# Side-chain swaps in a minibinder against a RelA/SpoT family protein

The starting design is a 69-residue minibinder that lays two helices and their connecting loop against a mostly helical site on a RelA/SpoT family protein from Bacteroidota. All structures and binding outcomes here are computed, not measured.

Target: MPTQDIEIEKKALAKEYKELLRISYQSLSKEDKKLIRKAFDYAVDAHQHQRRKSGEAYIFHPIAVAKIVAAEIGLDAISIASALIHDVVEDNSDHTLEKIKNEFGEKLQKLLMV

Starting design: SLAALEAELARTLAAIEASLQNFRSRVRKLREDGRLTDPPAFPVFRDFFADQDALYDQRKDVIVAIRRQ

This is the structural model for those sequences.
Amino acid sequence: MPTQDIEIEKKALAKEYKELLRISYQSLSKEDKKLIRKAFDYAVDAHQHQRRKSGEAYIFHPIAVAKIVAAEIGLDAISIASALIHDVVEDNSDHTLEKIKNEFGEKLQKLLMV
Amino acid sequence: SLAALEAELARTLAAIEASLQNFRSRVRKLREDGRLTDPPAFPVFRDFFADQDALYDQRKDVIVAIRRQ
């Protein structure tokens, strides 16, 4: 894979992360940003091999969903994080609901279970 | 045909937008009712995530089919 393509994708992901934080309607605490970053990185890693066949990396889909959640009044960091990782359980046996509970807590796990 | 596939793509994109607006409407109603963190909110997220996932798969399939033309 060309280094330029990898670097362009990394820059696009960094831009999306900054935009996600910028458009969030609620004031995000330090702990909120840590949770969102953890979920963002988790989703990027989990989806790193889903792409190219459609001409676009799959990870940008859950990011787009998360942006909609972030912009909505009354939704919190757990809701944003759930949107980022909502697909990882269904697509990969390495990302079980029990692993999600251990990494992100029971509240986020329960939101994904429904 | 290419024209039929392009029409299907347009319908899929419209369905994605409709799903987004429905989600926003349901969230706003739950917020107004003070129930955004209650069990009633869980189906709203479940329905939205399921819609987006299914429509994203449709979009992907149509785009692949268009590229094969």

Binder helix 1 rests L20, F23 and V27 on the target stretch from I68 to L75. Helix 2 sets F45, F48 and F49 against a largely nonpolar surface that includes target V65, A83 and L111, then continues into polar contacts. Each candidate is made from, and compared with, the baseline: the best design so far.

## R46P

Binder R46, in helix 2, rests against target V114. The predicted affinity of R46P comes out behind the baseline's. No reliable pose emerges; proline lacks a backbone NH and may distort the helix.

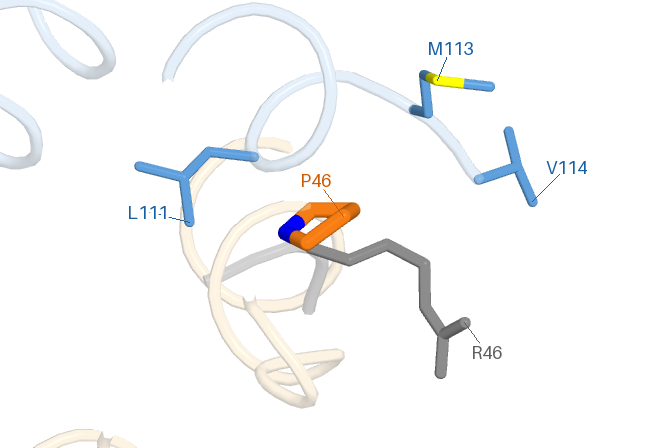
R46P near target L111, M113 and V114, with the old side chain gray, the new one orange and target residues blue. Dashes in these pictures mark polar contacts in a single prediction; the text follows the consensus of the predictions, so the two can differ.

## F23N

In helix 1, binder F23 covers target I68, V69 and L75. With F23N, the binder is predicted to bind more loosely. Its placement is uncertain, and a small polar amide probably suits this greasy patch poorly.

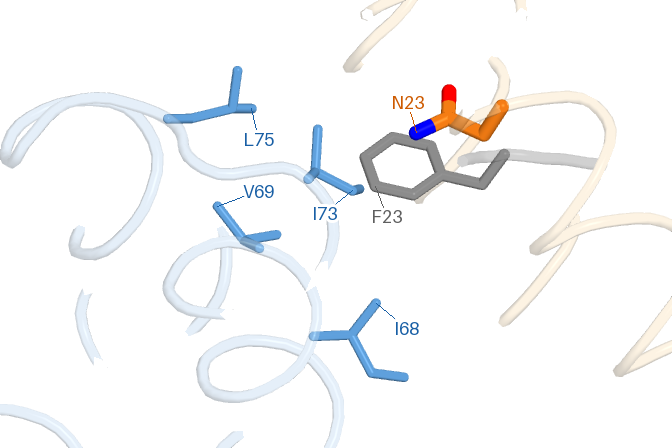
F23N beside target I68, V69, I73 and L75.

## R24N and F49N

Binder R24 in helix 1 grazes target E72, while F49 in helix 2 contacts target V65, S82, A83 and H86. Set against the baseline, the pair shows inferior modelled binding, with no dependable pose. Losing the ring is the likelier cause, though the swaps are not separated.

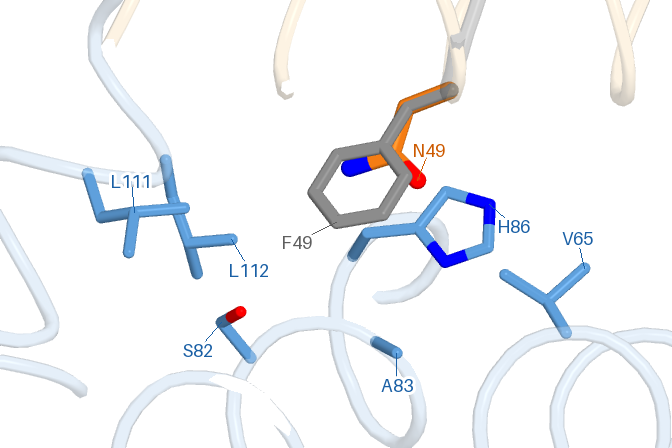
F49N, laid onto the baseline pose, near target V65, S82, A83 and H86.

## R31N and F45K

Binder R31 in helix 1 forms a salt bridge with target E72 and hydrogen-bonds to the target I73 backbone. F45 in helix 2 touches target L75, S79 and L111. Put simply, R31N with F45K is expected to stick less tightly. The pose is unresolved; lost polar bonds or a buried charge could be responsible.

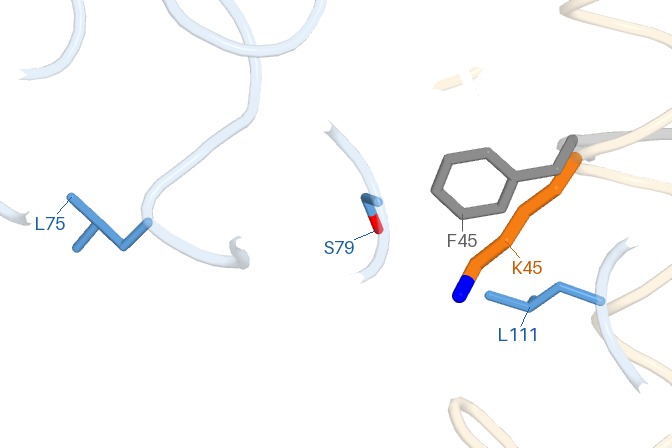
F45K beside target L75, S79 and L111.

## A4E

Binder A4, early in helix 1, makes no lasting target contact. The computed affinity of A4E comes out about even. Glutamate finds no partner either, which likely explains the tie, and alanine stays.

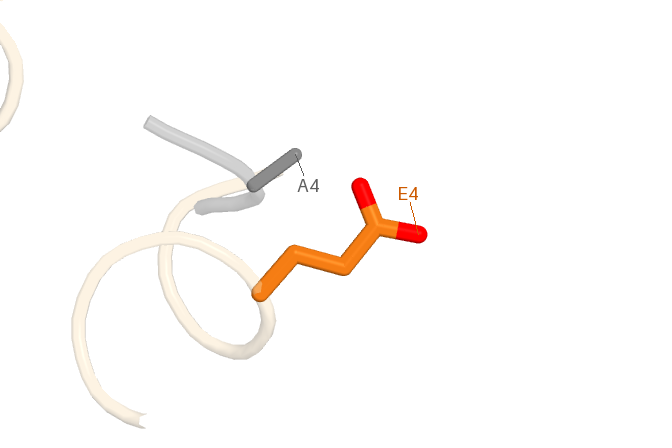
A4E, with no target residue close enough to draw.

## D53E

Binder D53 in helix 2 hydrogen-bonds to target H61 and H86, near the target's acidic D87 and E90. For D53E, the prediction is looser binding, without a settled pose. The charge is unchanged, so the extra methylene may push the carboxylate out of register with the histidines.

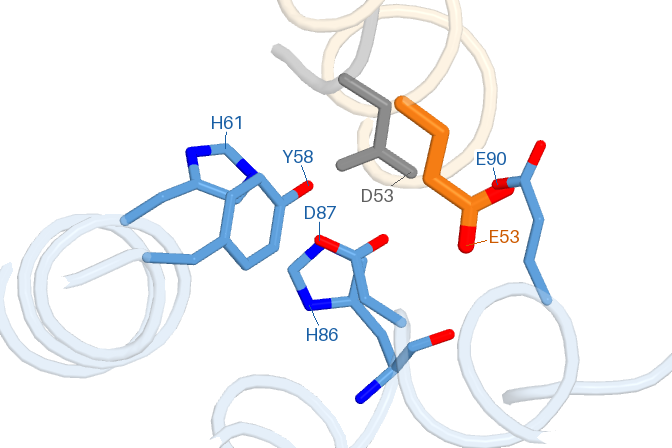
D53E among target H61, H86, D87 and E90.

## F45L

Binder F45 lies on target L75, S79 and L111. Against the baseline, F45L shows superior predicted binding and is carried forward. Leucine keeps target S79 and L111 and trades L75 for V69 and I73. Binder V27 and L36 also gain target I73, although R31 loses its salt bridge. The smaller side chain may let the surfaces fit more closely.

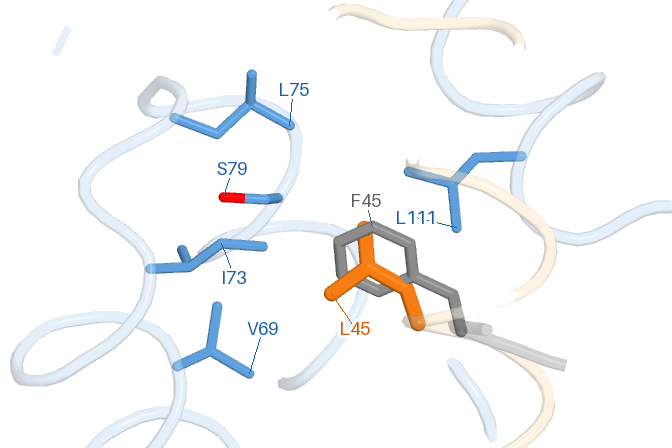
F45L among target V69, I73, L75, S79 and L111.

## F42M and R46L

In the new baseline's helix 2, F42 touches target L111, and R46 hydrogen-bonds to the backbone of target L111 and M113. Together, the swaps make the modelled binder stick less tightly. M42 retains target L111 and L46 meets target L111 and V114, while L45 loses target L111. Leucine cannot replace arginine's hydrogen bonds, but either swap could carry the cost.

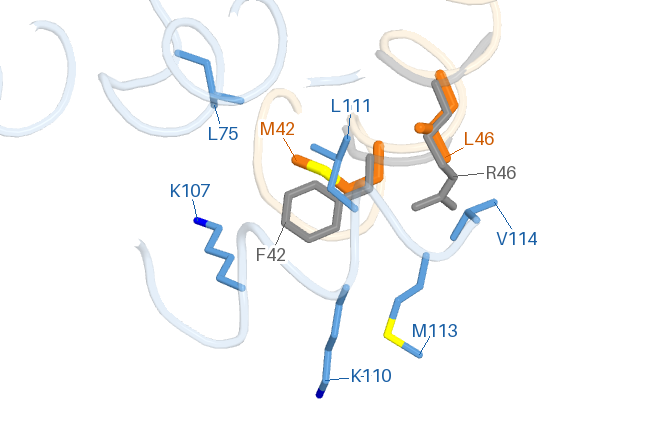
F42M and R46L near target K110, L111, M113 and V114.

## F48A

Binder F48 in helix 2 spans target V65, I68 and V69. The predicted affinity of F48A falls far behind, and the binder cannot be placed reliably. A lone methyl probably leaves a hollow in the interface.

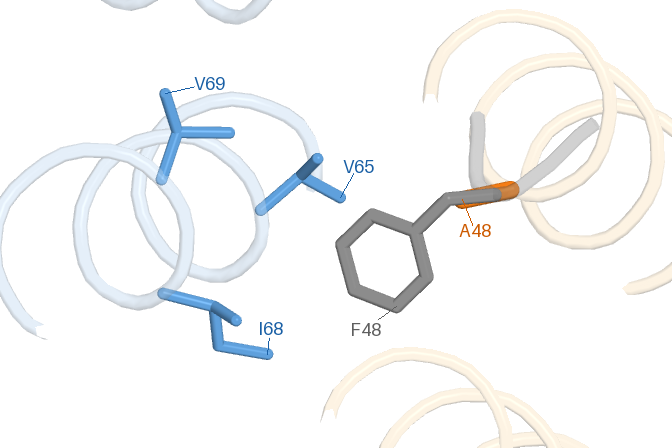
F48A facing target V65, I68 and V69.

## L45W

Binder L45 sits among target V69, I73, S79 and L111. With L45W, computed binding is looser. Tryptophan reaches target L75 instead of I73, the pose shifts, and binder L36 also loses target I73. As with phenylalanine, a ring seems too bulky for the best fit.

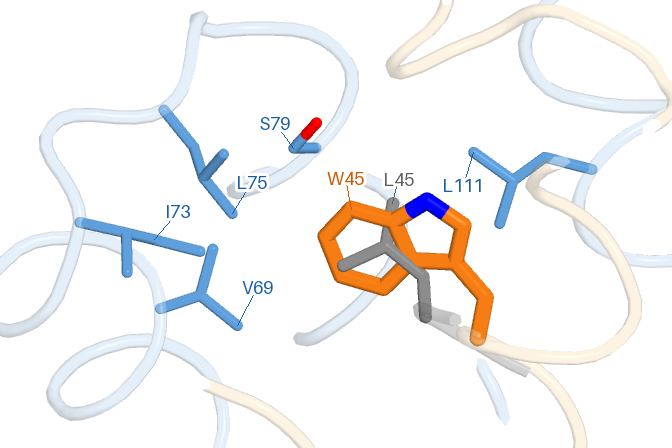
L45W among target V69, I73, L75, S79 and L111.

## A41F

Binder A41 in helix 2 only brushes target L75. Compared with the baseline, A41F has inferior predicted binding. The ring meets target I73 as binder L36 and L45 lose it, suggesting that it crowds out its neighbours.

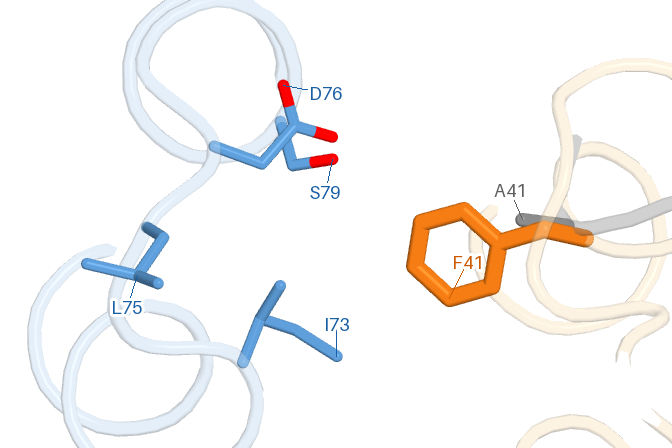
A41F near target I73, L75, D76 and S79.

## F23K

Binder F23 now contacts target I68 and I73. In short, F23K is expected to weaken the grip. Lysine merely skims target I73, and binder R31, L36 and L45 lose contacts with that residue. New contacts elsewhere apparently cannot replace the ring's nonpolar face.

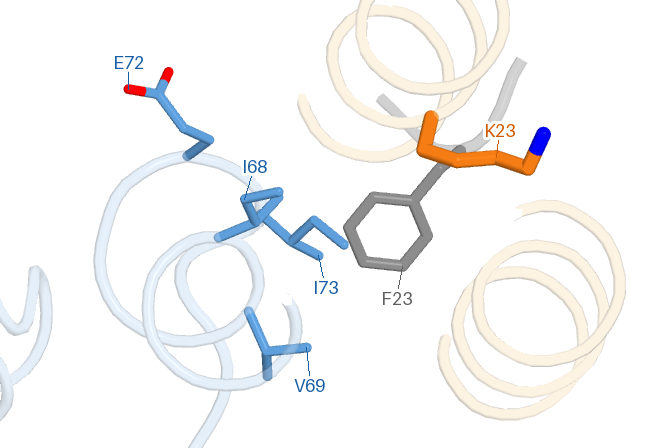
F23K beside target I68, V69, E72 and I73.

## V64I

Binder V64, late in helix 2, has no consistent target partner. The modelled affinity of V64I is roughly level with the baseline's. Isoleucine also stays unengaged, so the added carbon presumably matters little, and valine remains.

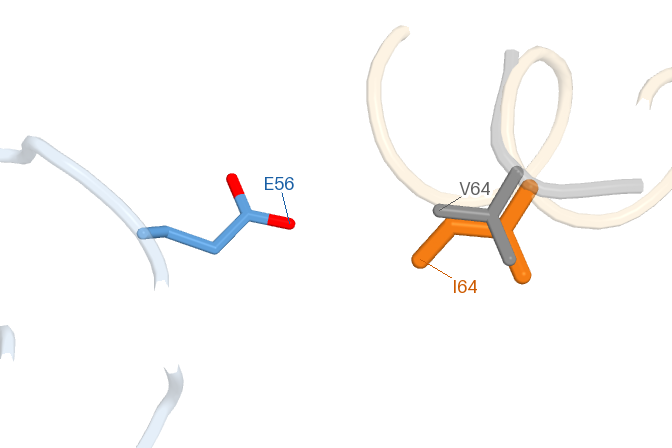
V64I near target E56, with the old binder laid onto the new pose.

## F42L

Binder F42 leans on target L111. For F42L, predicted binding is looser. Leucine keeps that contact, but R46 loses its hydrogen bond to target L111, and F48 loses target V65. The ring may help position neighbouring side chains.

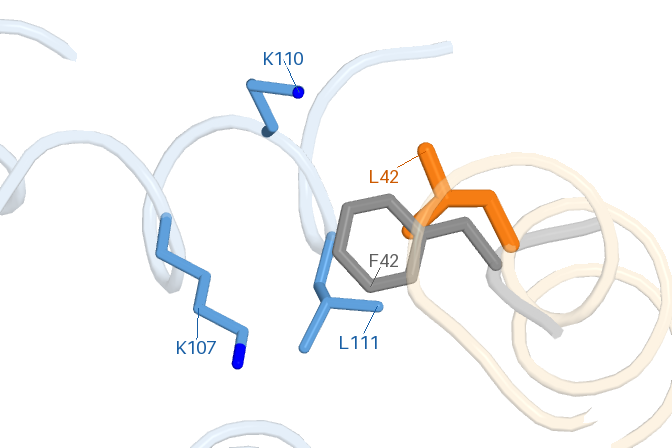
F42L beside target K107, K110 and L111.

## F48I

Binder F48 covers target V65, I68 and V69. Set against the baseline, F48I is far inferior in computed binding and yields no trustworthy pose. Hydrophobicity alone seems insufficient; branching next to the backbone may fit this helical position badly.

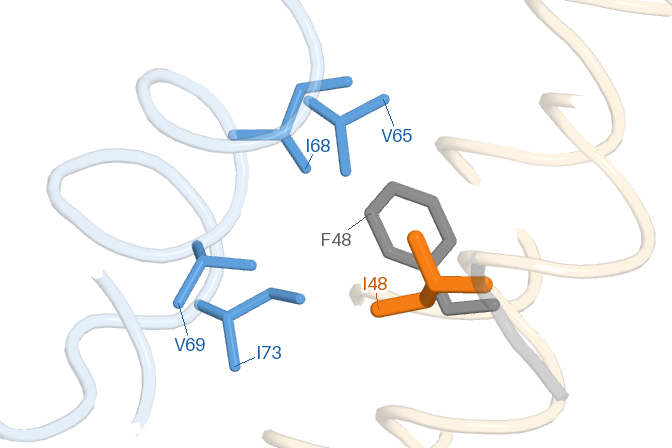
F48I facing target V65, I68, V69 and I73.

## F49R

Binder F49 nestles among target V65, S82, A83 and H86. Put simply, F49R is predicted to stick far less tightly. No clear pose results, and burying a charge in this pocket is probably costly.

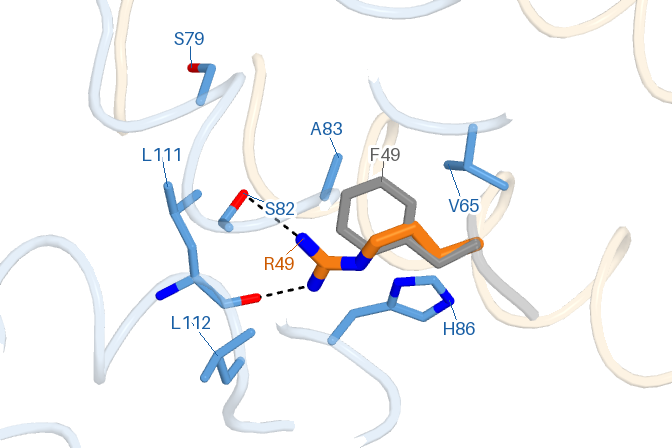
F49R among target V65, S82, A83 and H86.

## F23Y and V27K

In binder helix 1, F23 touches target I68 and I73, and V27 also meets target I73. The pair's predicted affinity comes out far behind, with its placement unresolved. Both swaps bring polar groups to a nonpolar patch, and either might be responsible.

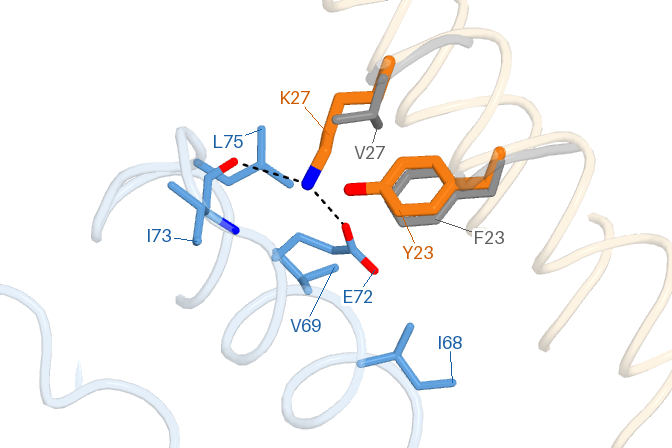
F23Y and V27K near target I68, E72, I73 and L75.

## L20I

Binder L20 in helix 1 rests on target I68. With L20I, modelled binding is far tighter, and this candidate becomes the baseline. Isoleucine keeps target I68, while F23 regains target V69 and V27 moves from target I73 to E72 and L75. Helix 1 may seat better, but the contacts do not explain so large a gain.

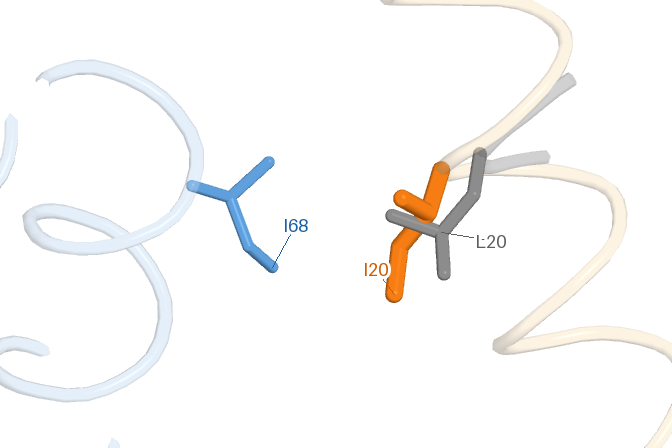
L20I against target I68.

## F48L and K60D

In binder helix 2, F48 contacts target V65, I68 and V69, while K60 lies against the likewise positive target R52. Against the baseline, the pair shows superior predicted binding, and both swaps are kept. D60 forms a salt bridge with target R52, L48 retains only target V65, and Y56 loses target H61. Turning repulsion into attraction plausibly helps, and leucine may fit where alanine and isoleucine do not, but neither swap is tested alone.

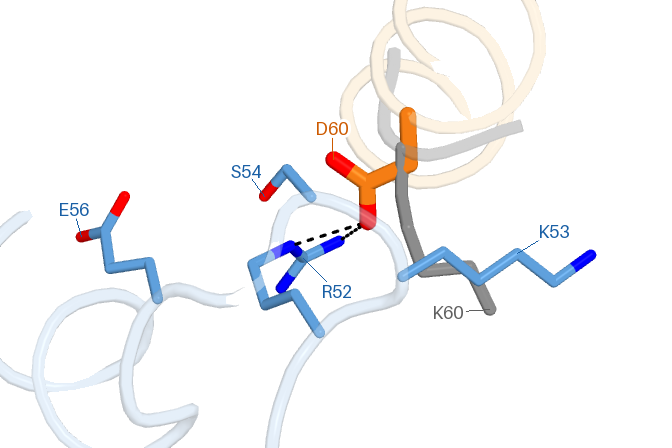
K60D near target R52, K53, S54 and E56.

## The final design and what the target wants

The best design carries L20I, F45L, F48L and K60D, and its predicted binding is far better than the start's.

Final design: SLAALEAELARTLAAIEASIQNFRSRVRKLREDGRLTDPPAFPVLRDLFADQDALYDQRDDVIVAIRRQ

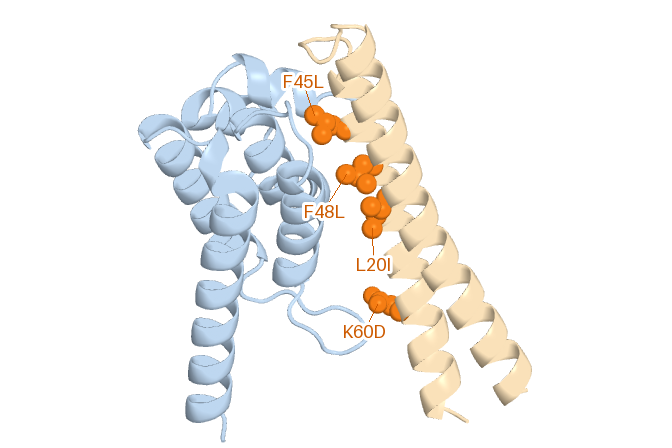
The final complex, with the target pale blue, the binder pale orange and side chains that differ from the start as orange spheres.

The predictions favor a closely shaped nonpolar core. On the binder, that means isoleucine at 20 against target I68, phenylalanine at 23, 42 and 49, and leucine rather than a ring at 45. Position 41 does better small. Position 48 accepts phenylalanine, or leucine at least alongside D60, while alanine and isoleucine fare far worse.

Around that core, they favor matched polar partners: binder R46 bonding to the target backbone near L111, the short D53 between target H61 and H86, and probably an acid at 60 facing target R52. They disfavor polar or charged groups in the core, proline at 46 and extra bulk near target I73. The swaps tried at binder positions 4 and 64 make little predicted difference.